The target is a DeoR family transcriptional regulator from Flavonifractor.

Target sequence: MPPSERRSEILRLLCKRRHETAINLATEFGVSERTIRNDLVILSCYYPIQVTWGRYGGVAHLPEWFHLENRMLSPKQEILLQKLKTALDGEELQVMNSILAQFALYWEYR

Starting binder sequence: SREEEIARLEAELEQAMENLYKEAEDFAPDYFAFVDVRQAAVDALASGNEPQARAYLRQLVEMYKKLNRMRENILAAADRDFQVEDELAAAQQ

Structure prediction before any mutation:
């Protein structure tokens, strides 16, 4: 399984389970605990995954408020956001568009 | 000499792991602060409070820039950790 596909599957599991150990994930995916720990660090750059390192190779926790599918703005809120975006320019606008692609849509690149 | 190389790589691996954990621990508070401000921006948009929403959007820009710099550090640390692990595995063969 390619690393990116494995990371996507780990995220899906965390969305269901909300917490898991690196040891258990390593067993499920047939990879080393170090591989899973690196996967969890990479995922934590994009999603609100909290990792407590230590016993069991580390424990990953995904807060209950996080959901992949419930992050869309309403059409009215989107119209207001687009209006407010016009006050941004150059680098600020490019950064805001990146934020909206990553955080407003969570994982919606499915 | 090969035992010395293995011991050196094991020490480097431990250091790489410590660096990775430190970077991840430093990132988490800033990430959750960003998520809180994003929710405040969504709430301001929902209430139609344009001045407040605009202020939060500008704040998100600056926080995201910092998160990107920290993200680059984490990814570099993960790459280093993986590289050392590969070298150690090769030396042990």

Every structure and binding outcome here comes from a prediction, not a measurement.

## Mutant 1: R58Q

Binder Arg58, on helix 2, becomes a neutral glutamine. The starting design, which is the current lead, cannot be placed reliably on the target, so the arginine has no assignable partners. The mutant comes out behind in the prediction. It has no dependable placement either, leaving the drop unexplained.

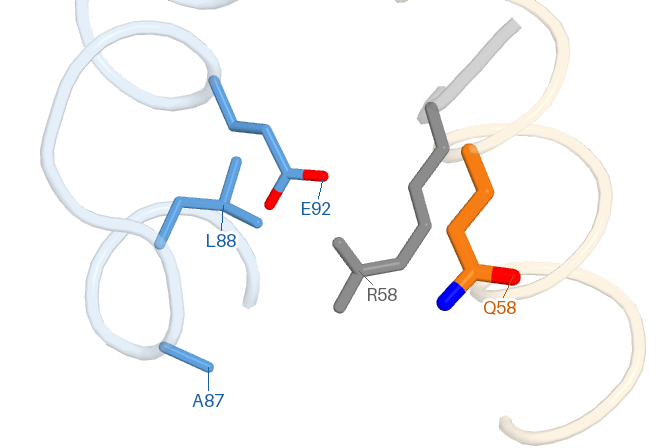
R58Q with target Ala87, Leu88 and Glu92; close-ups show the old side chain in gray, the new one in orange and target residues in blue. Dashes in these pictures mark polar contacts in a single prediction; the description keeps to bonds found in a majority of the models.

## Mutant 2: Y31V/R58Q

The same glutamine is paired with a swap of binder Tyr31, on helix 1, for the smaller valine. Neither original residue has known contacts. Computed binding goes down. The complex remains uncertain, and since R58Q is unfavorable alone, valine cannot be singled out for blame.

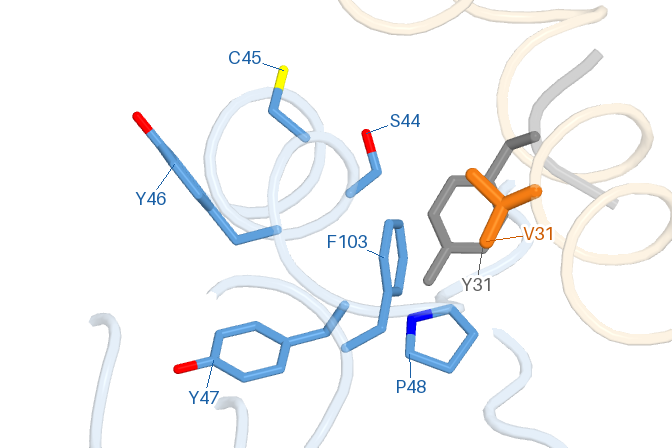
Y31V with target Ser44, Cys45, Tyr46, Tyr47, Pro48 and Phe103.

## Mutant 3: Y64D

On helix 2, binder Tyr64, whose partners are unresolved, gives way to a short, acidic aspartate. The predicted effect is negative. No trustworthy interface emerges to show why, and the starting design remains the current lead.

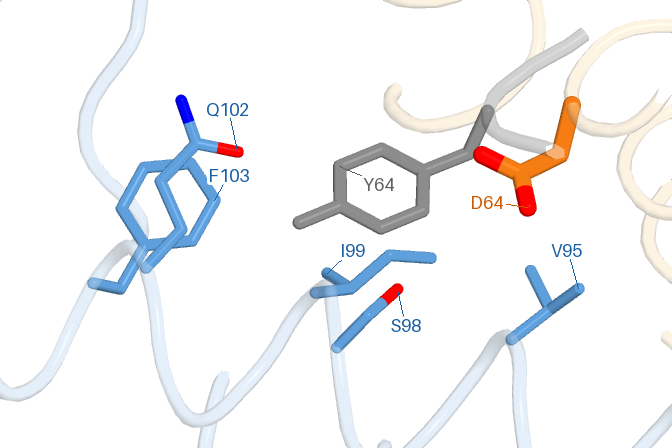
Y64D with target Val95, Ser98, Ile99, Gln102 and Phe103.

## Mutant 4: L13E

Binder Leu13, a hydrophobic helix 1 residue with no established contacts, becomes glutamate. Computed binding is essentially unchanged. The charge seems tolerated, but the binder still finds no definite site, and the mutation is not kept.

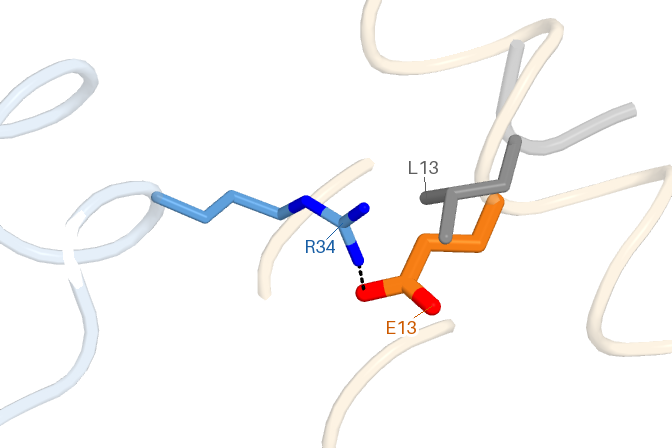
L13E with target Arg34.

## Mutant 5: R58L

Binder Arg58, still without assignable partners, now becomes a hydrophobic leucine. This mutant underperforms in silico, and its placement is uncertain. Both polar and greasy replacements fall behind, which suggests that arginine's charge or reach matters here, though no contact confirms it.

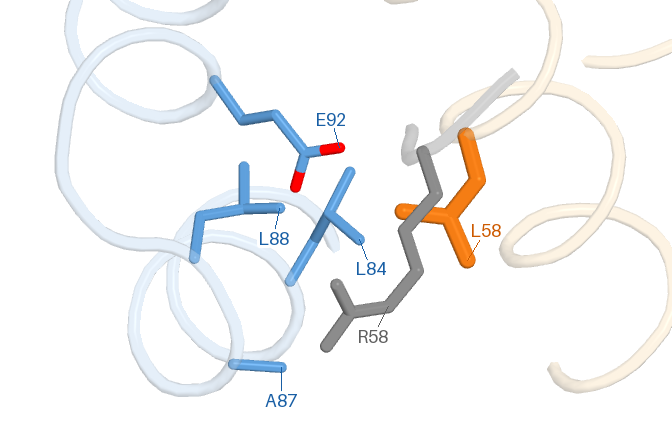
R58L with target Leu84, Ala87, Leu88 and Glu92.

## Mutant 6: L75W

A bulky tryptophan replaces binder Leu75 on helix 2, where contacts are likewise unresolved. The prediction puts the mutant about level with the current lead. The extra aromatic surface does not settle the binder onto the target, and leucine stays.

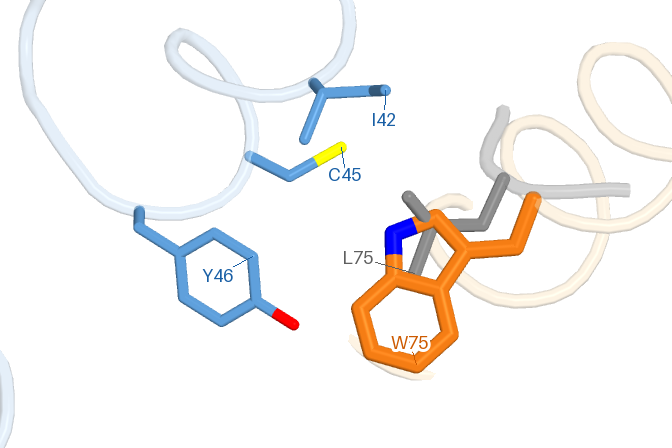
L75W with target Ile42, Cys45 and Tyr46.

## Mutant 7: R58E/E85Q

These helix 2 mutations reverse the charge of binder Arg58 and neutralize binder Glu85, neither of which has a known partner. The pair is computed to be unfavorable. That fits the other replacements of Arg58, but the complex is again unreliable and the two effects cannot be separated.

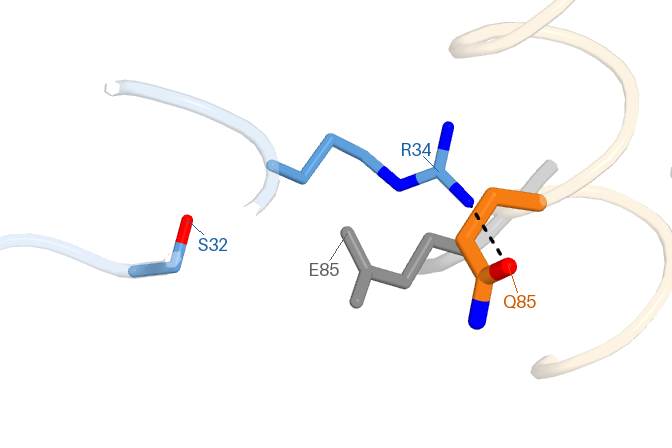
E85Q with target Ser32 and Arg34.

## Mutant 8: L20Y

Binder Leu20, on helix 1 and without defined contacts, becomes tyrosine. The mutant comes out ahead in the prediction and becomes the current lead.

The binder now has a well-defined position, with its Tyr20 resting against target Val41, on a helix, and Trp53, on a strand. A broad aromatic ring probably spans these hydrophobic side chains better than leucine does, helping one arrangement prevail over the alternatives.

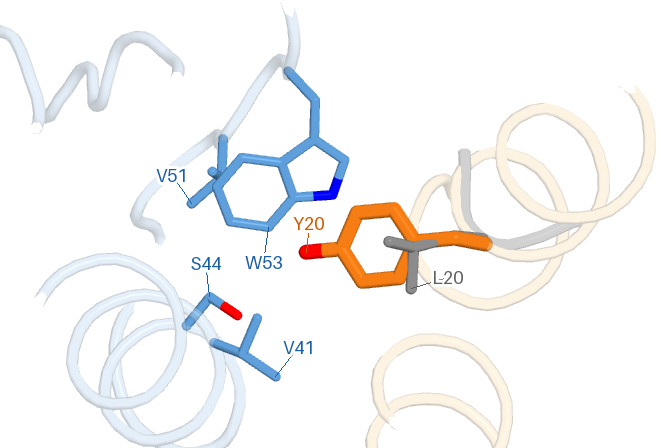
L20Y, with the old binder laid onto the new pose, alongside target Val41, Ser44, Val51 and Trp53.

## Mutant 9: D86Q

Binder Asp86, near the end of helix 2, forms a salt bridge with target Arg34. With glutamine in its place, computed binding goes down. Gln86 holds no lasting contact, and binder Phe82 loses touch with target Asn38. The likely cause is the missing charge: an amide can hydrogen-bond to arginine but cannot form an ion pair.

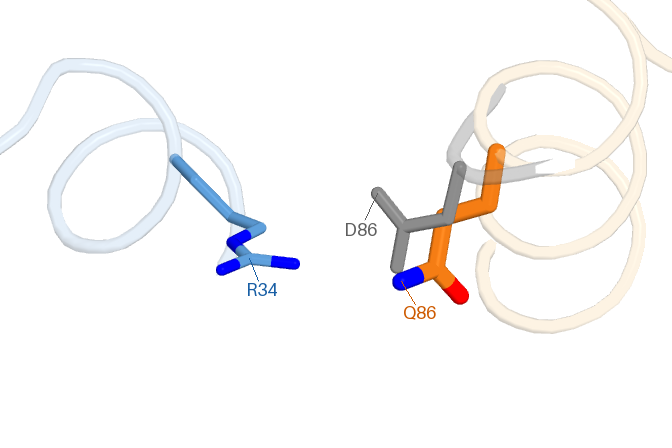
D86Q with target Arg34.

## Mutant 10: R54M/Y64P

On helix 2, binder Arg54 lies against target Leu84, while binder Tyr64 covers target Val95, Ser98 and Ile99 and hydrogen-bonds to Gln102. They become methionine and proline, respectively. The predicted effect is strongly negative, and the binder loses its defined position. Proline is the natural suspect, because it lacks the backbone amide hydrogen that a helix relies on, but R54M may contribute too.

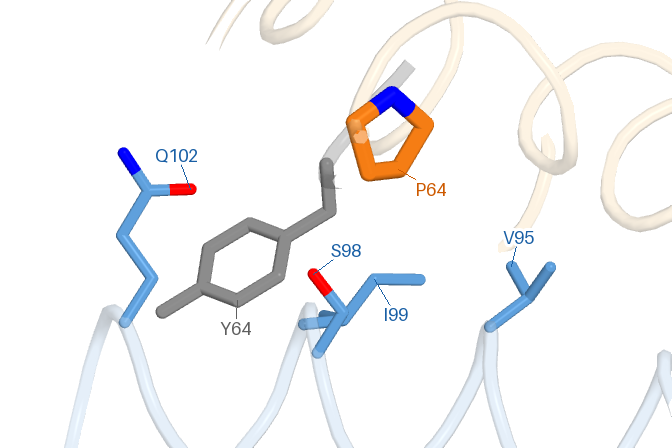
Y64P with target Val95, Ser98, Ile99 and Gln102.

## Mutant 11: V61E

Glutamate replaces binder Val61, which sits on helix 2 against target Glu92 and Val95. The mutant comes out far behind in the prediction, and no reliable complex remains. Putting an acid beside target Glu92 probably causes repulsion, while also spoiling a compact hydrophobic contact with Val95.

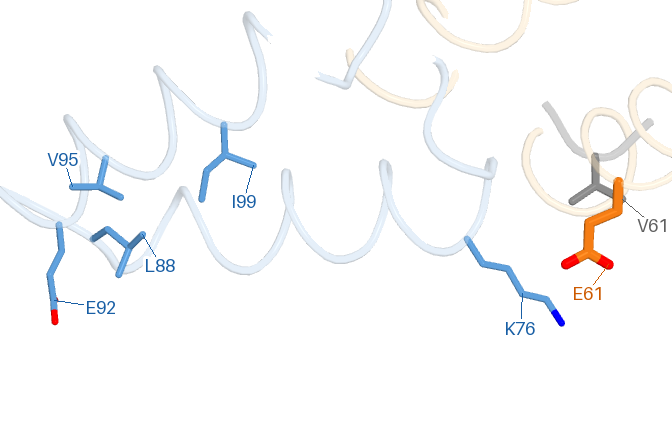
V61E with target Lys76, Leu88, Glu92, Val95 and Ile99.

## Mutant 12: Y64D

Aspartate again replaces binder Tyr64, this time in the current lead carrying L20Y, where the ring meets target Val95, Ser98, Ile99 and Gln102. Computed binding goes up, and the mutation is carried forward.

Asp64 touches only target Val95, but contacts shift elsewhere. Binder Arg38, Leu45 and Glu50 reach target Ile99, Leu81 and Leu84, respectively, and binder Glu62 no longer crowds the like-charged target Glu92. In exchange, binder Leu57 leaves target Leu84, and binder Arg58 loses its salt bridge to Glu92. Removing the ring may let the helices settle more favorably. The same mutation underperforms in the starting design, so its benefit appears to depend on Tyr20.

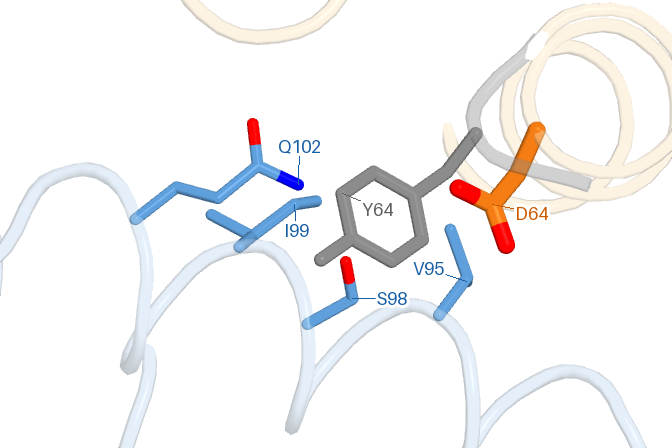
Y64D with target Val95, Ser98, Ile99 and Gln102.

## Mutant 13: R71W

Binder Arg71, on helix 2, lies along target Cys45 and Tyr46 and hydrogen-bonds to the Cys45 backbone. Changing it to tryptophan is computed to be highly unfavorable. The binder can no longer be placed with confidence. A rigid, wide ring probably cannot follow the path by which the slender arginine reaches the target backbone.

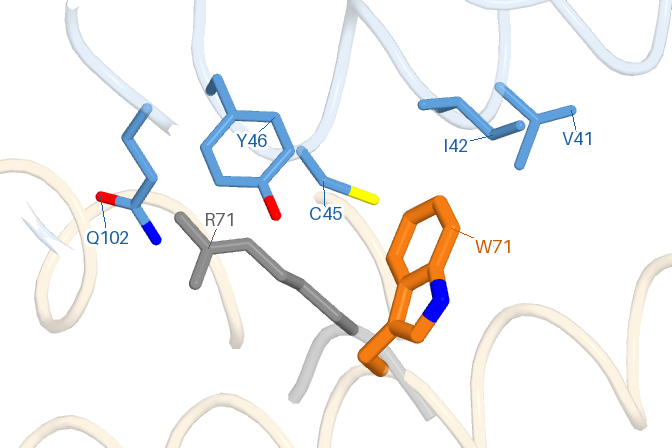
R71W with target Val41, Ile42, Cys45, Tyr46 and Gln102.

## Mutant 14: F82Q

Binder Phe82, on helix 2, presses against target Arg34, Arg37 and Asn38, and here becomes glutamine. Computed binding goes down sharply. Gln82 retains only Arg34, and a new hydrogen bond from binder Arg38 to target Gln102 does not compensate. Although this target patch looks polar, its arginines have long hydrocarbon stems and flat tips that likely suit an aromatic ring.

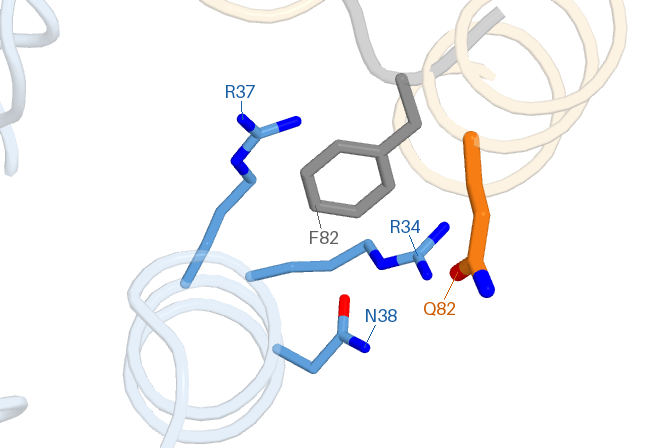
F82Q with target Arg34, Arg37 and Asn38.

## Mutant 15: F32M/D81L

Binder Phe32, on helix 1 against target Trp65, becomes methionine. Binder Asp81, on helix 2 and only grazing target Trp53, becomes leucine. The mutant outperforms the current lead in silico and takes its place.

Met32 keeps the Trp65 contact, and Leu81 now sits firmly on Trp53. Binder Phe27 gains target Tyr46 and Tyr47, while binder Phe82 leaves target Asn38 and takes over target Val41 from binder Tyr20. Offering tryptophan a hydrophobic neighbor instead of a carboxylate is a plausible benefit, but neither mutation is tested alone.

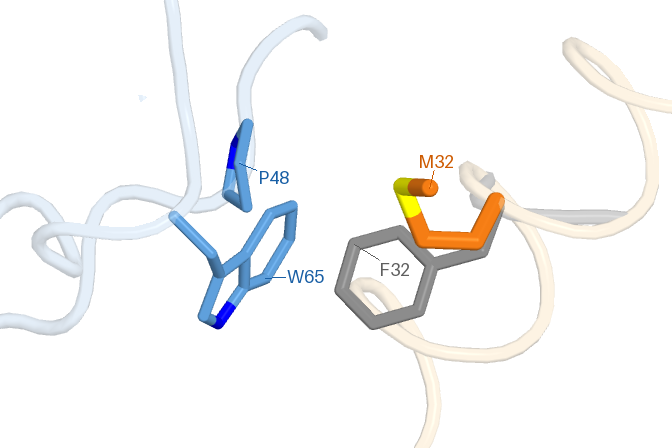
F32M with target Pro48 and Trp65.

## Mutant 16: R58K/F82V

Lysine replaces binder Arg58, which only brushes target Glu92, and valine replaces binder Phe82, now nestled among target Arg34, Arg37, Val41 and Trp53. The predicted effect is negative.

Lys58 stays just as marginal, whereas Val82 reaches only Arg34 and Trp53. Binder Tyr20 picks up target Val51, and binder Phe27 loses target Tyr47. Together with F82Q, this suggests that position 82 needs a large nonpolar surface, although the lysine may share the blame.

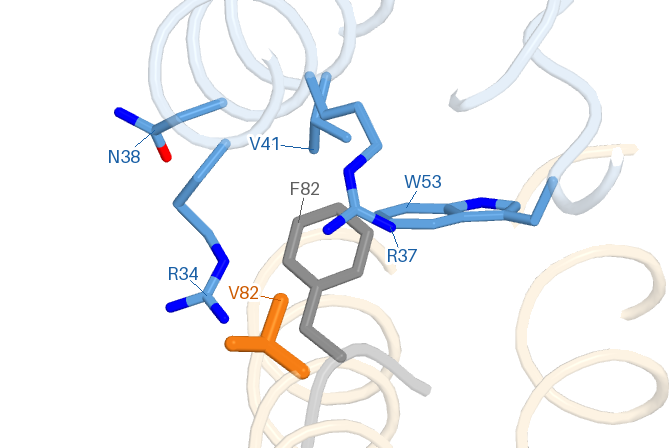
F82V with target Arg34, Arg37, Asn38, Val41 and Trp53.

## Mutant 17: A28L

Binder Ala28, on helix 1, touches Pro48 in a target loop and is enlarged to leucine. Computed binding holds about steady, so alanine stays. Leu28 still meets only Pro48. Binder Tyr31 trades target Phe66 for Tyr47, and binder Phe27 loses target Tyr46 and Tyr47. The added bulk seems to reshuffle its neighbors without a net gain.

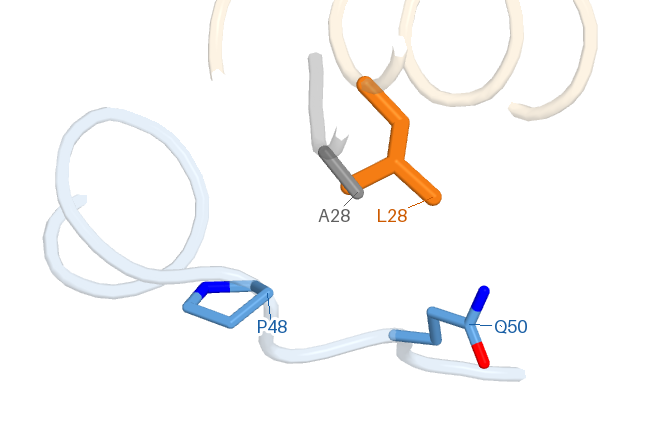
A28L with target Pro48 and Gln50.

## Mutant 18: M17L/R38L

Two binder residues on helix 1 become leucine: Met17, which contacts target Trp53, and Arg38, which contacts target Ile99. The pair is computed to be favorable, and both mutations join the current lead.

Leu17 keeps Trp53, Leu38 meets both Ile99 and target Phe103, and binder Val35 also reaches Phe103. Leucine probably matches this hydrophobic face of a target helix better than a charged arginine does, though the gain cannot be assigned to either mutation alone.

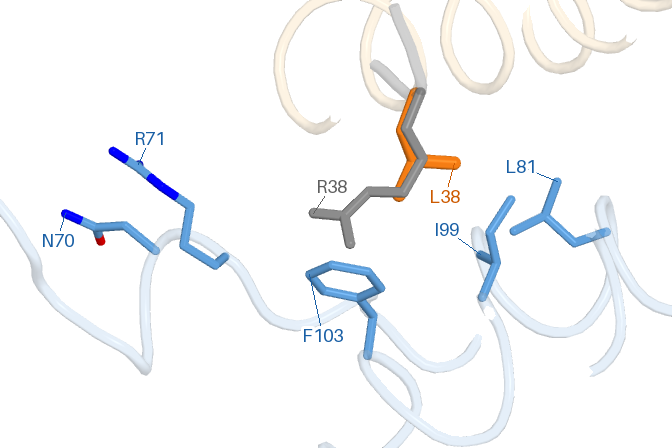
R38L with target Asn70, Arg71, Leu81, Ile99 and Phe103.

## Mutant 19: Y20L/V42E

Binder Tyr20, resting on target Trp53, returns to leucine, and binder Val42, on helix 1 against target Gln77 and Leu81, becomes glutamate. The mutant underperforms by a wide margin in silico.

Leu20 still touches Trp53. Glu42 contacts target Leu73 and Gln77, hydrogen-bonding to the latter, but loses target Leu81. Both mutations may hurt: one undoes a substitution that was favorable alone, and the other puts a charge where valine made a hydrophobic contact.

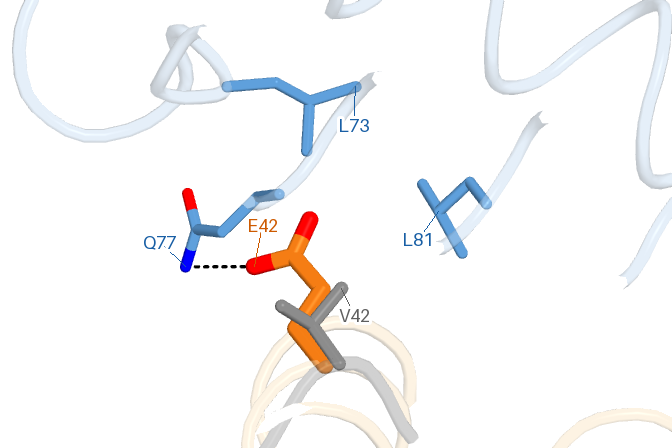
V42E with target Leu73, Gln77 and Leu81.

## The best design

Mutant 18 is the best of the series and comes out far ahead of the starting design in the prediction. It carries M17L/L20Y/F32M/R38L/Y64D/D81L, and its interface is modelled with confidence.

Final binder sequence: SREEEIARLEAELEQALENYYKEAEDFAPDYMAFVDVLQAAVDALASGNEPQARAYLRQLVEMDKKLNRMRENILAAADRLFQVEDELAAAQQ

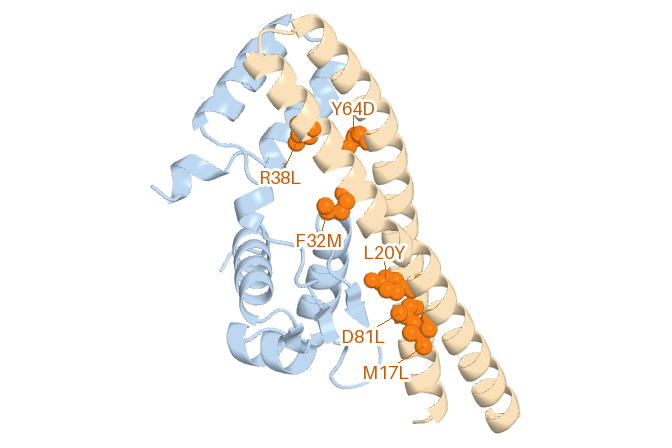
The whole final complex, with the target in pale blue, the binder in pale orange and side chains that differ from the start as orange spheres.

## What this target wants

The predictions favor hydrophobic cover for two regions of the target. Around target Trp53, the binder supplies Leu17, Tyr20, Leu81 and Phe82, and single mutations support aromatic rings at positions 20 and 82. Along the target helices bearing Leu81, Leu84, Val95, Ile99 and Phe103, the binder presents Phe34, Val35, Leu38, Val42, Leu45, Leu57 and Val61. Of these, only Val61 is tested alone. Between the regions, binder Phe27, Tyr31 and Met32 together cover target Tyr46, Pro48 and Trp65.

Polar side chains are favored where they have a specific partner: binder Arg71 at the backbone of target Cys45, and binder Asp86 opposite target Arg34. At binder position 64, a short aspartate is preferred to tyrosine once Tyr20 is present.

The predictions disfavor an acid at binder position 61, a bulky ring at 71, a smaller side chain at 82 and loss of the charge at 86. Proline at 64 and glutamate at 42 also look risky, though each appears only in a double mutant. Binder Arg58 is best left alone, since every mutant that replaces it falls behind in the prediction, even though its contacts do not explain why.